The target was an archaeal protein containing a DUF424 domain. Its binding site spread across several strands, a short stretch of helix and the neighbouring loops, mixing hydrophobic side chains with polar and charged ones.

Target sequence: MLVRIHEVEQQGFKEIVVALCDTELIGKTLSDDFFVNPRFYQGEHLRNKRALDVIRGASMVNAIGNKSVSFLIKHGFVKENETVRIDGVMHAQIFVVEERRT

The binder was an antibody Fv with a heavy chain (HC) and a light chain (LC), each numbered sequentially here. Residues without an HC or LC label belong to the target.

Starting design: VH: DVQLQESGPSLVKPSQTLSLTCSVTGDPIDFMGWSWIRKFPGNRLEYMGYVFFFGQTLYNPSLKSRISITRDTSKNQYYLDLNSVTTEDTATYYCANYLLSYWGQGTLVTVSA VL: DIVLTQSPATLSVTPGNSVSLSCRASQSISTRLHWYQQKSHESPRLLIKAASTLESGIPSRFSGSGSGTDFTLSINSVETEDFGMYFCQQSDNLPYTFGGGTKLEIK

Every structure and outcome below came from a computer prediction, and none was measured in a lab.

At the start, HC Ile29, Asp30 and Met32 gathered around the target's Phe95, while HC Phe52 and Phe54 lay against its Phe40. LC Asp92 and Leu94 formed backbone hydrogen bonds with the target's Arg85. Each trial added mutations to the parent sequence, meaning the best design up to that point.

In trial 1, HC P28R + LC R32Q left the predicted hold on the target far looser. HC Pro28 had only grazed the surface, but LC Arg32 had hydrogen-bonded to Glu80 and Thr83. A shorter, neutral glutamine might not have kept those bonds, although the variant had no reliable pose in which to check.

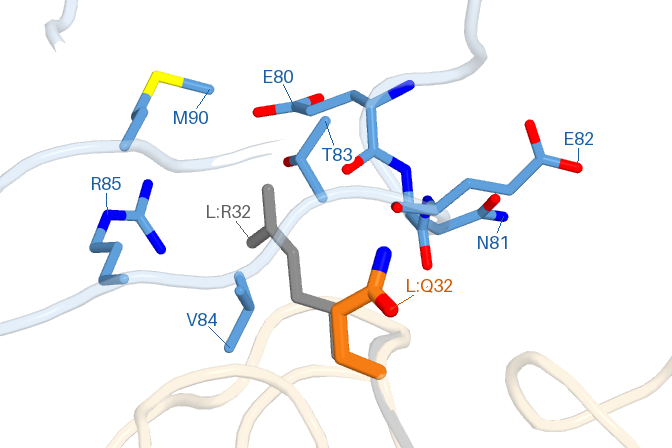
LC R32Q overlaid on the parent pose, with the old side chain gray, the new one orange, and target residues including Glu80, Thr83 and Arg85 blue. Here and below, any dashes link polar atoms that lie close in one sampled model; some don't hold up in repeat predictions, and the text doesn't count them.

Trial 2, HC G33A + HC F53L + LC Y96F, appeared detrimental to predicted binding. HC Leu53 met Phe40 where the original ring had met Val8, HC Ala33 brushed Gln93, and LC Phe96 settled against Val84. Nearby contacts were reshuffled, with HC Asp30 leaving Phe95 and HC Met32 leaving Met60. Those losses may have outweighed the gains.

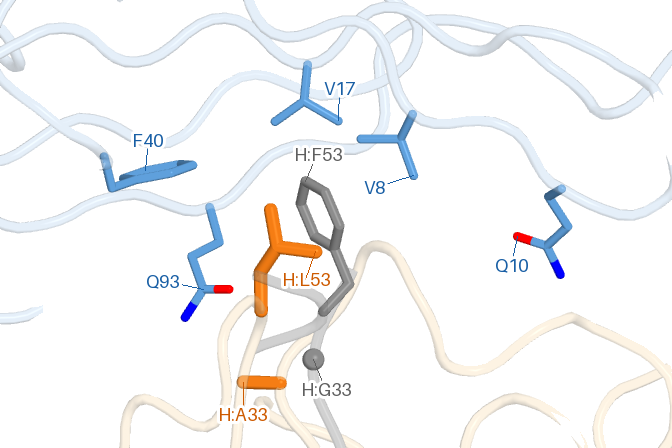
HC F53L and HC G33A with Val8, Phe40 and Gln93.

What HC F31Y + HC F54I + LC D92N did in trial 3 was sharply reduce predicted binding. HC Phe31 had rested on Gln10 and Gln11, HC Phe54 on His6 and Phe40, and LC Asp92 had formed a salt bridge with Arg85. Losing a ring and a charge together was plausibly costly, but no dependable complex emerged.

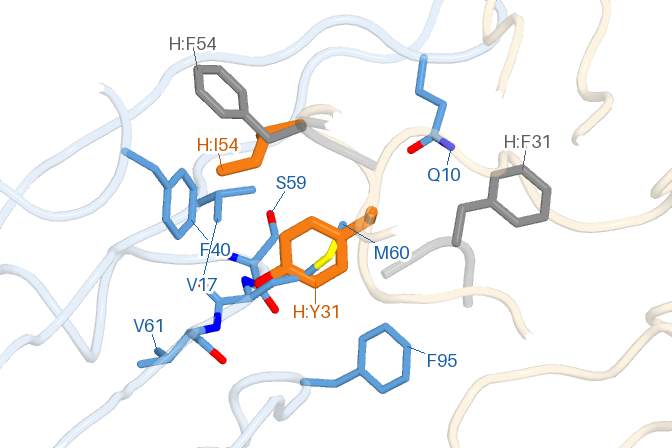
HC F31Y and HC F54I overlaid on the parent pose near Gln10, Phe40 and Met60.

After HC D30E + LC T31Y + LC A50M in trial 4, the binder was expected to bind far more loosely. All three side chains grew. LC Thr31 had hydrogen-bonded to Asn81, with LC Ala50 close by, so crowding there was one possibility. The new contacts could not be established.

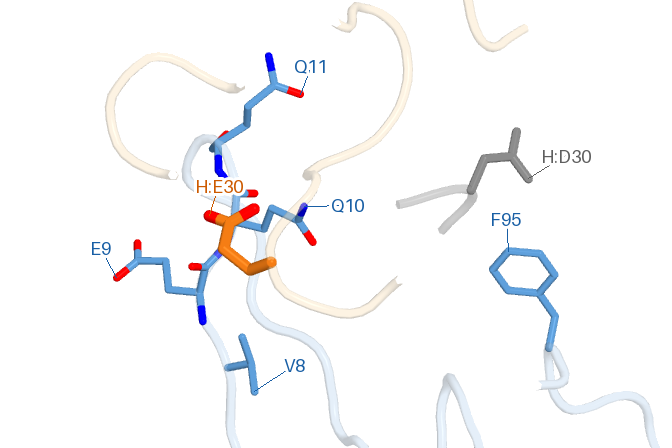
HC D30E overlaid on the parent pose beside Gln10, Gln11 and Phe95.

Swapping in HC P28R + LC D92Y for trial 5 gave a much weaker predicted binder, with no trustworthy pose. Tyrosine could in principle keep the backbone hydrogen bond between LC Asp92 and Arg85, but not their salt bridge. Its effect could not be separated from that of the new HC arginine.

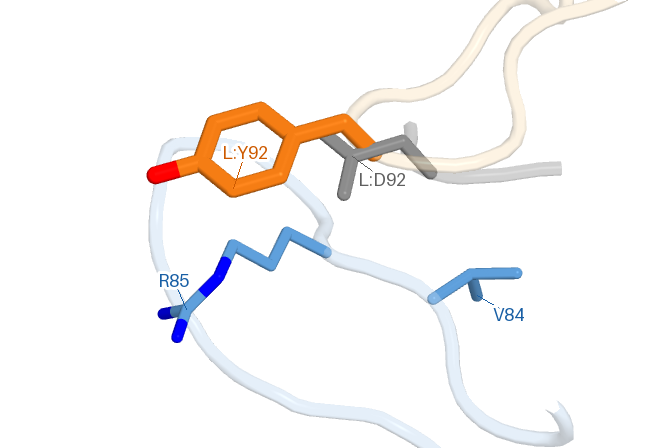
LC D92Y beside Val84 and Arg85.

In trial 6, HC T57K + HC L58W + LC A50Y greatly loosened the modelled grip. HC Thr57 and HC Leu58 had skimmed Asp33 and Phe34, and LC Ala50 had just reached Asn81. Light contact does not guarantee room for larger side chains, though the placement was too uncertain to show a clash.

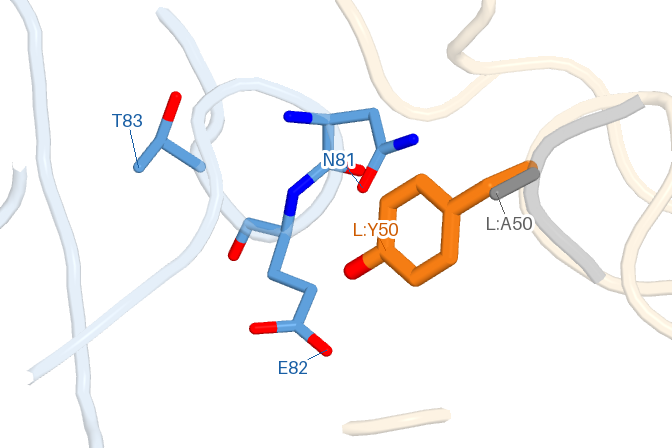
LC A50Y overlaid on the parent pose near Asn81, Glu82 and Thr83.

Trial 7, LC S91Q + LC D92L, looked highly detrimental to predicted binding. LC Ser91 had sat at the edge of Thr83 and Val84, next to the bonds between LC Asp92 and Arg85. Adding bulk while removing the charge may have disturbed this loop's fit, and no convincing arrangement was found.

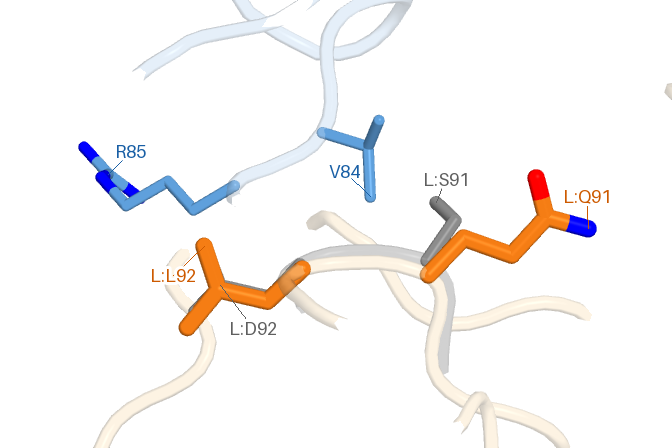
LC D92L and LC S91Q overlaid on the parent pose by Val84 and Arg85.

The computed effect of HC Q56I + LC R32Q in trial 8 was a steep drop in binding. HC Gln56 had lain against Phe34 and hydrogen-bonded to the backbone of Phe35, a bond that isoleucine's side chain cannot make. Polar contacts were thus at risk on both chains, but the pose remained unresolved.

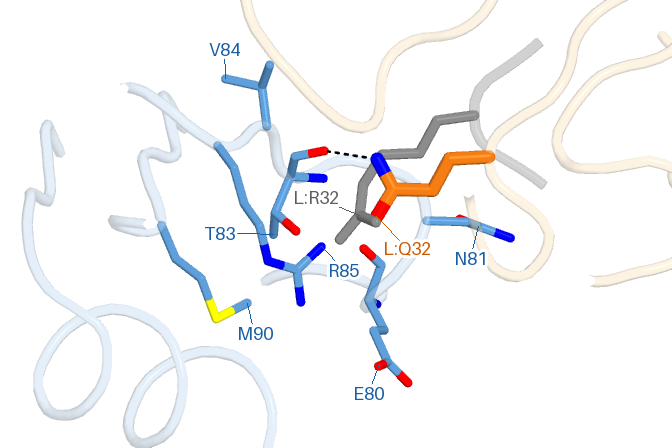
LC R32Q among Glu80, Asn81, Thr83 and Arg85.

After LC R32W + LC D92Y + LC N93S in trial 9, the antibody was predicted to bind much more loosely and could not be placed reliably. Large rings replaced both LC Arg32, which had bonded to Glu80 and Thr83, and the acidic partner of Arg85. This polar patch may not have accommodated both.

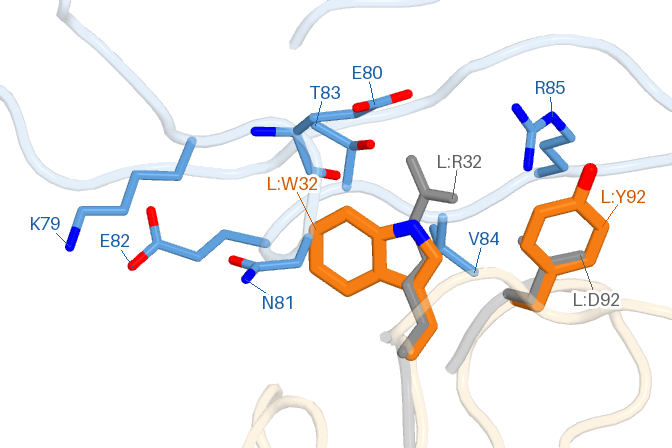
LC R32W and LC D92Y overlaid on the parent pose near Glu80, Thr83 and Arg85.

Swapping in HC Y50L + HC Y59S + LC N93D for trial 10 made a far weaker predicted binder. HC Tyr59 had leaned on Asp33, HC Tyr50 had lightly touched Phe34, His91 and Gln93, and LC Asn93 had grazed the strand around Arg85. Removing two rings perhaps cost support, though there was no firm pose to inspect. The starting design remained the parent sequence.

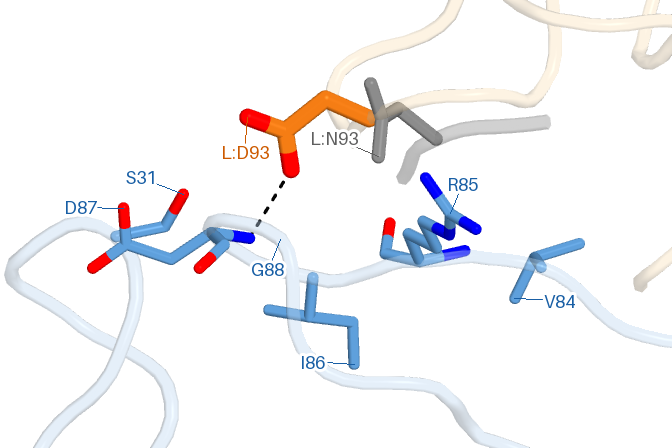
LC N93D near Arg85, Ile86 and Asp87.

In trial 11, HC L58F + LC R32Q + LC D92Y left the predicted hold tighter, and the variant became the parent sequence. LC Tyr92 kept the backbone bond to Arg85 and traded the salt bridge for packing. LC Gln32 still contacted Asn81 and bonded to the Thr83 backbone, but no longer put a positive charge beside Arg85. HC Phe58 only brushed Ser31 and Asp33.

Both LC mutations had fared badly in other combinations. Perhaps LC Arg32 and LC Asp92 had balanced each other's charge and were best replaced together, although a contribution from HC L58F could not be excluded.

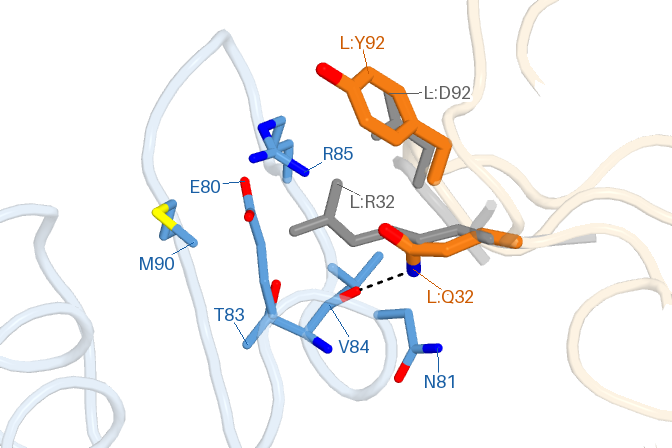
LC R32Q and LC D92Y with Asn81, Thr83 and Arg85.

Trial 12, HC P28S + HC F31V + LC N93K, appeared very damaging to predicted binding and yielded no credible pose. In the new parent sequence, HC Phe31 lay against Val8, Gln10, Glu15 and Met60, a patch that valine may have been too short to fill. LC Lys93 also brought a positive charge to a position near Arg85.

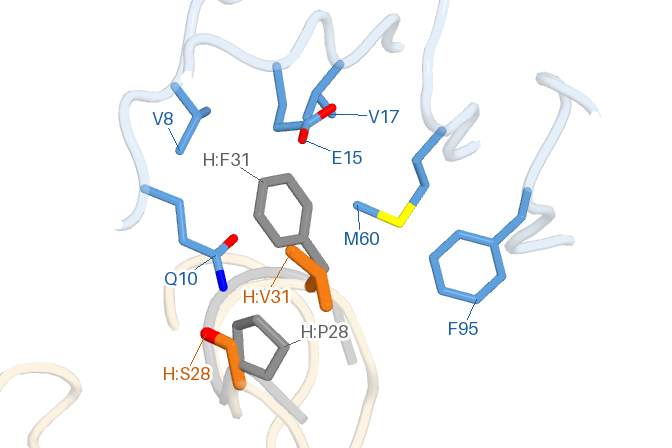
HC F31V and HC P28S overlaid on the parent pose near Val8, Gln10, Glu15 and Met60.

What HC F31M + LC Q32V + LC Y92N did in trial 13 was cut modelled binding severely. The valine side chain could not reproduce LC Gln32's hydrogen bond to Thr83, asparagine offered Arg85 less surface than tyrosine, and methionine replaced a rigid ring with a flexible chain. With the complex poorly defined, it was unclear which mattered most.

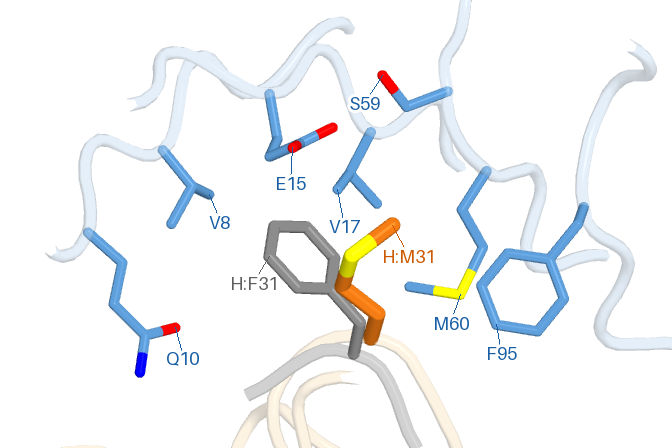
HC F31M among Val8, Gln10, Glu15 and Met60.

After HC T57Y + HC F58L + LC Y92D in trial 14, the binder was expected to bind far more loosely. The pose shifted, with HC Tyr57 resting on Asp33 and HC Leu58 on Ile86, while HC Phe31 lost Met60. The restored LC Asp92 kept its backbone bond to Arg85 but had neither the tyrosine's packing nor its own former salt bridge. That fitted the idea that LC positions 32 and 92 were coupled, without proving it.

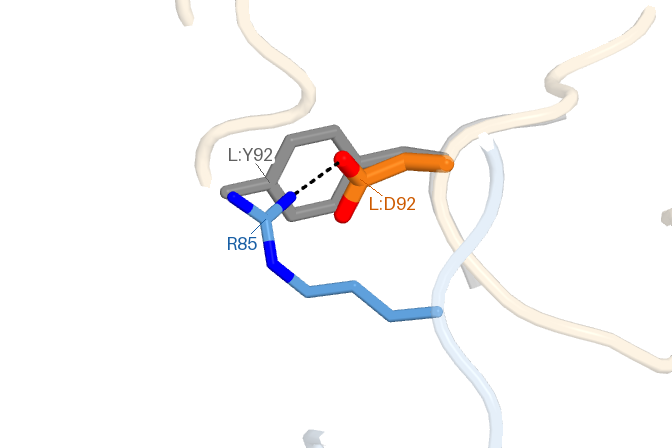
LC Y92D beside Arg85.

Swapping in HC P28R + HC F31L + LC N93E for trial 15 produced a stronger predicted binder, and all three mutations were carried forward. Where proline had hardly reached Gln10, HC Arg28 formed a salt bridge with Glu15, despite the like charge of nearby Arg100. HC Leu31 gave up Val8 and Gln10 but retained Glu15 and Met60. LC Glu93 pressed against Arg85, a suitable neighbour for an acid.

HC P28R had also featured in trials 1 and 5, so its value probably depended on its surroundings. The smaller HC Leu31 may have helped it reach Glu15.

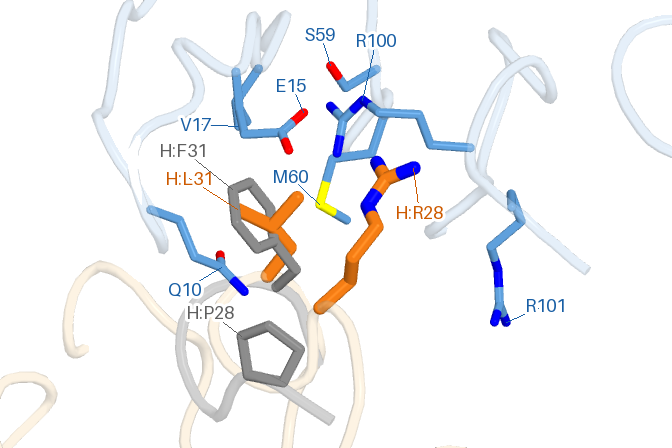
HC F31L and HC P28R with Glu15, Met60 and Arg100.

In trial 16, HC R28Y + HC F52L + HC Y98I left the computed hold far looser. HC Tyr28 lost the Glu15 salt bridge and found no lasting partner. HC Leu52 kept Gln93 but no longer reached Phe40 or Asn62, and HC Ile98 only grazed Gln93, on which the tyrosine had rested. Every mutation gave up contact, so none could be blamed alone.

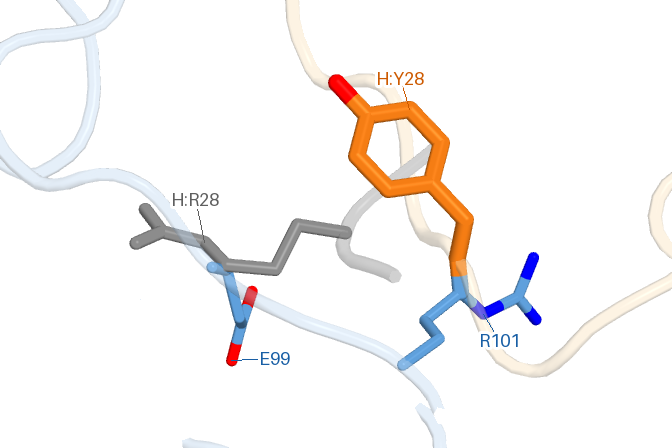
HC R28Y near Glu99 and Arg101, with the parent overlaid on the variant's pose.

Trial 17, HC Q56I + LC Y96F, appeared beneficial to predicted binding and was kept. HC Gln56 had by then lost its bond to Phe35 and lay against Tyr41, so replacing it may have cost less than in trial 8. Isoleucine nestled against Phe34 and Phe40, a natural setting for a hydrophobic side chain, while LC Phe96 preserved the contact with Val84. Farther away, HC Asp27 gained a salt bridge with Arg100 and HC Arg28 a hydrogen bond to the Val97 backbone, so the benefit may not have been purely local.

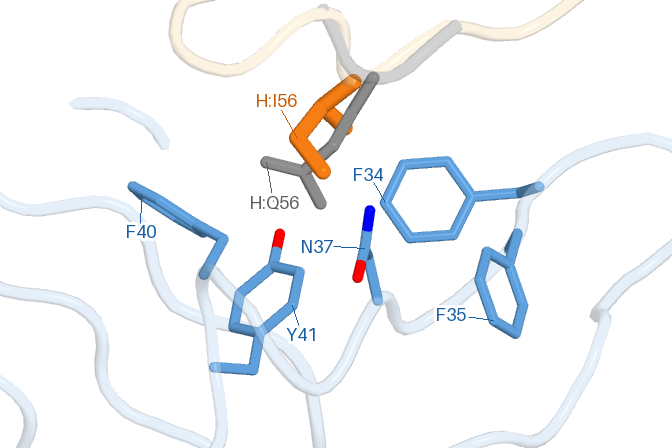
HC Q56I among Phe34, Phe35, Phe40 and Tyr41.

That variant was the best overall, with a confidently modelled interface and far better predicted binding than the start. It carried HC P28R + F31L + Q56I + L58F and LC R32Q + D92Y + N93E + Y96F.

Final design: VH: DVQLQESGPSLVKPSQTLSLTCSVTGDRIDLMGWSWIRKFPGNRLEYMGYVFFFGITFYNPSLKSRISITRDTSKNQYYLDLNSVTTEDTATYYCANYLLSYWGQGTLVTVSA VL: DIVLTQSPATLSVTPGNSVSLSCRASQSISTQLHWYQQKSHESPRLLIKAASTLESGIPSRFSGSGSGTDFTLSINSVETEDFGMYFCQQSYELPFTFGGGTKLEIK

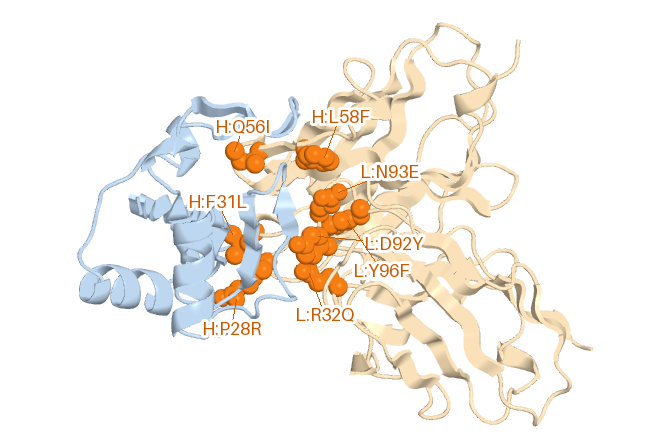
The final complex, with the target pale blue, the binder pale orange and the side chains that differ from the start as orange spheres.

Against this target, the predictions favored a hydrophobic centre built from the second HC binding loop. HC Phe52, Phe53, Phe54 and Ile56 surrounded the target's Phe40, while HC Phe58 met Phe34 and Ile86. Nearby, HC Leu31 and HC Met32 covered Phe95, and the ring of HC Tyr98 rested on Gln93. At the rim, the preferred design matched charges, pairing HC Arg28 with Glu15 and HC Asp27 with Arg100.

On the other chain, the predictions favored keeping the backbone bonds from LC positions 92 and 94 to Arg85. Around that arginine they preferred a neutral hydrogen-bonding side chain at LC 32, a tyrosine at LC 92 and a glutamate at LC 93, with hydrophobic LC Leu94 and LC Phe96 against Val84.

They disfavored combinations that stripped the rings from HC 52 to 54, enlarged LC Ala50, put a lysine near Arg85, or replaced only one of the original charges at LC 32 and 92. No mutation was tried alone, and several that ended up in the final design first appeared in poorer variants, so these preferences are best applied to groups of residues together.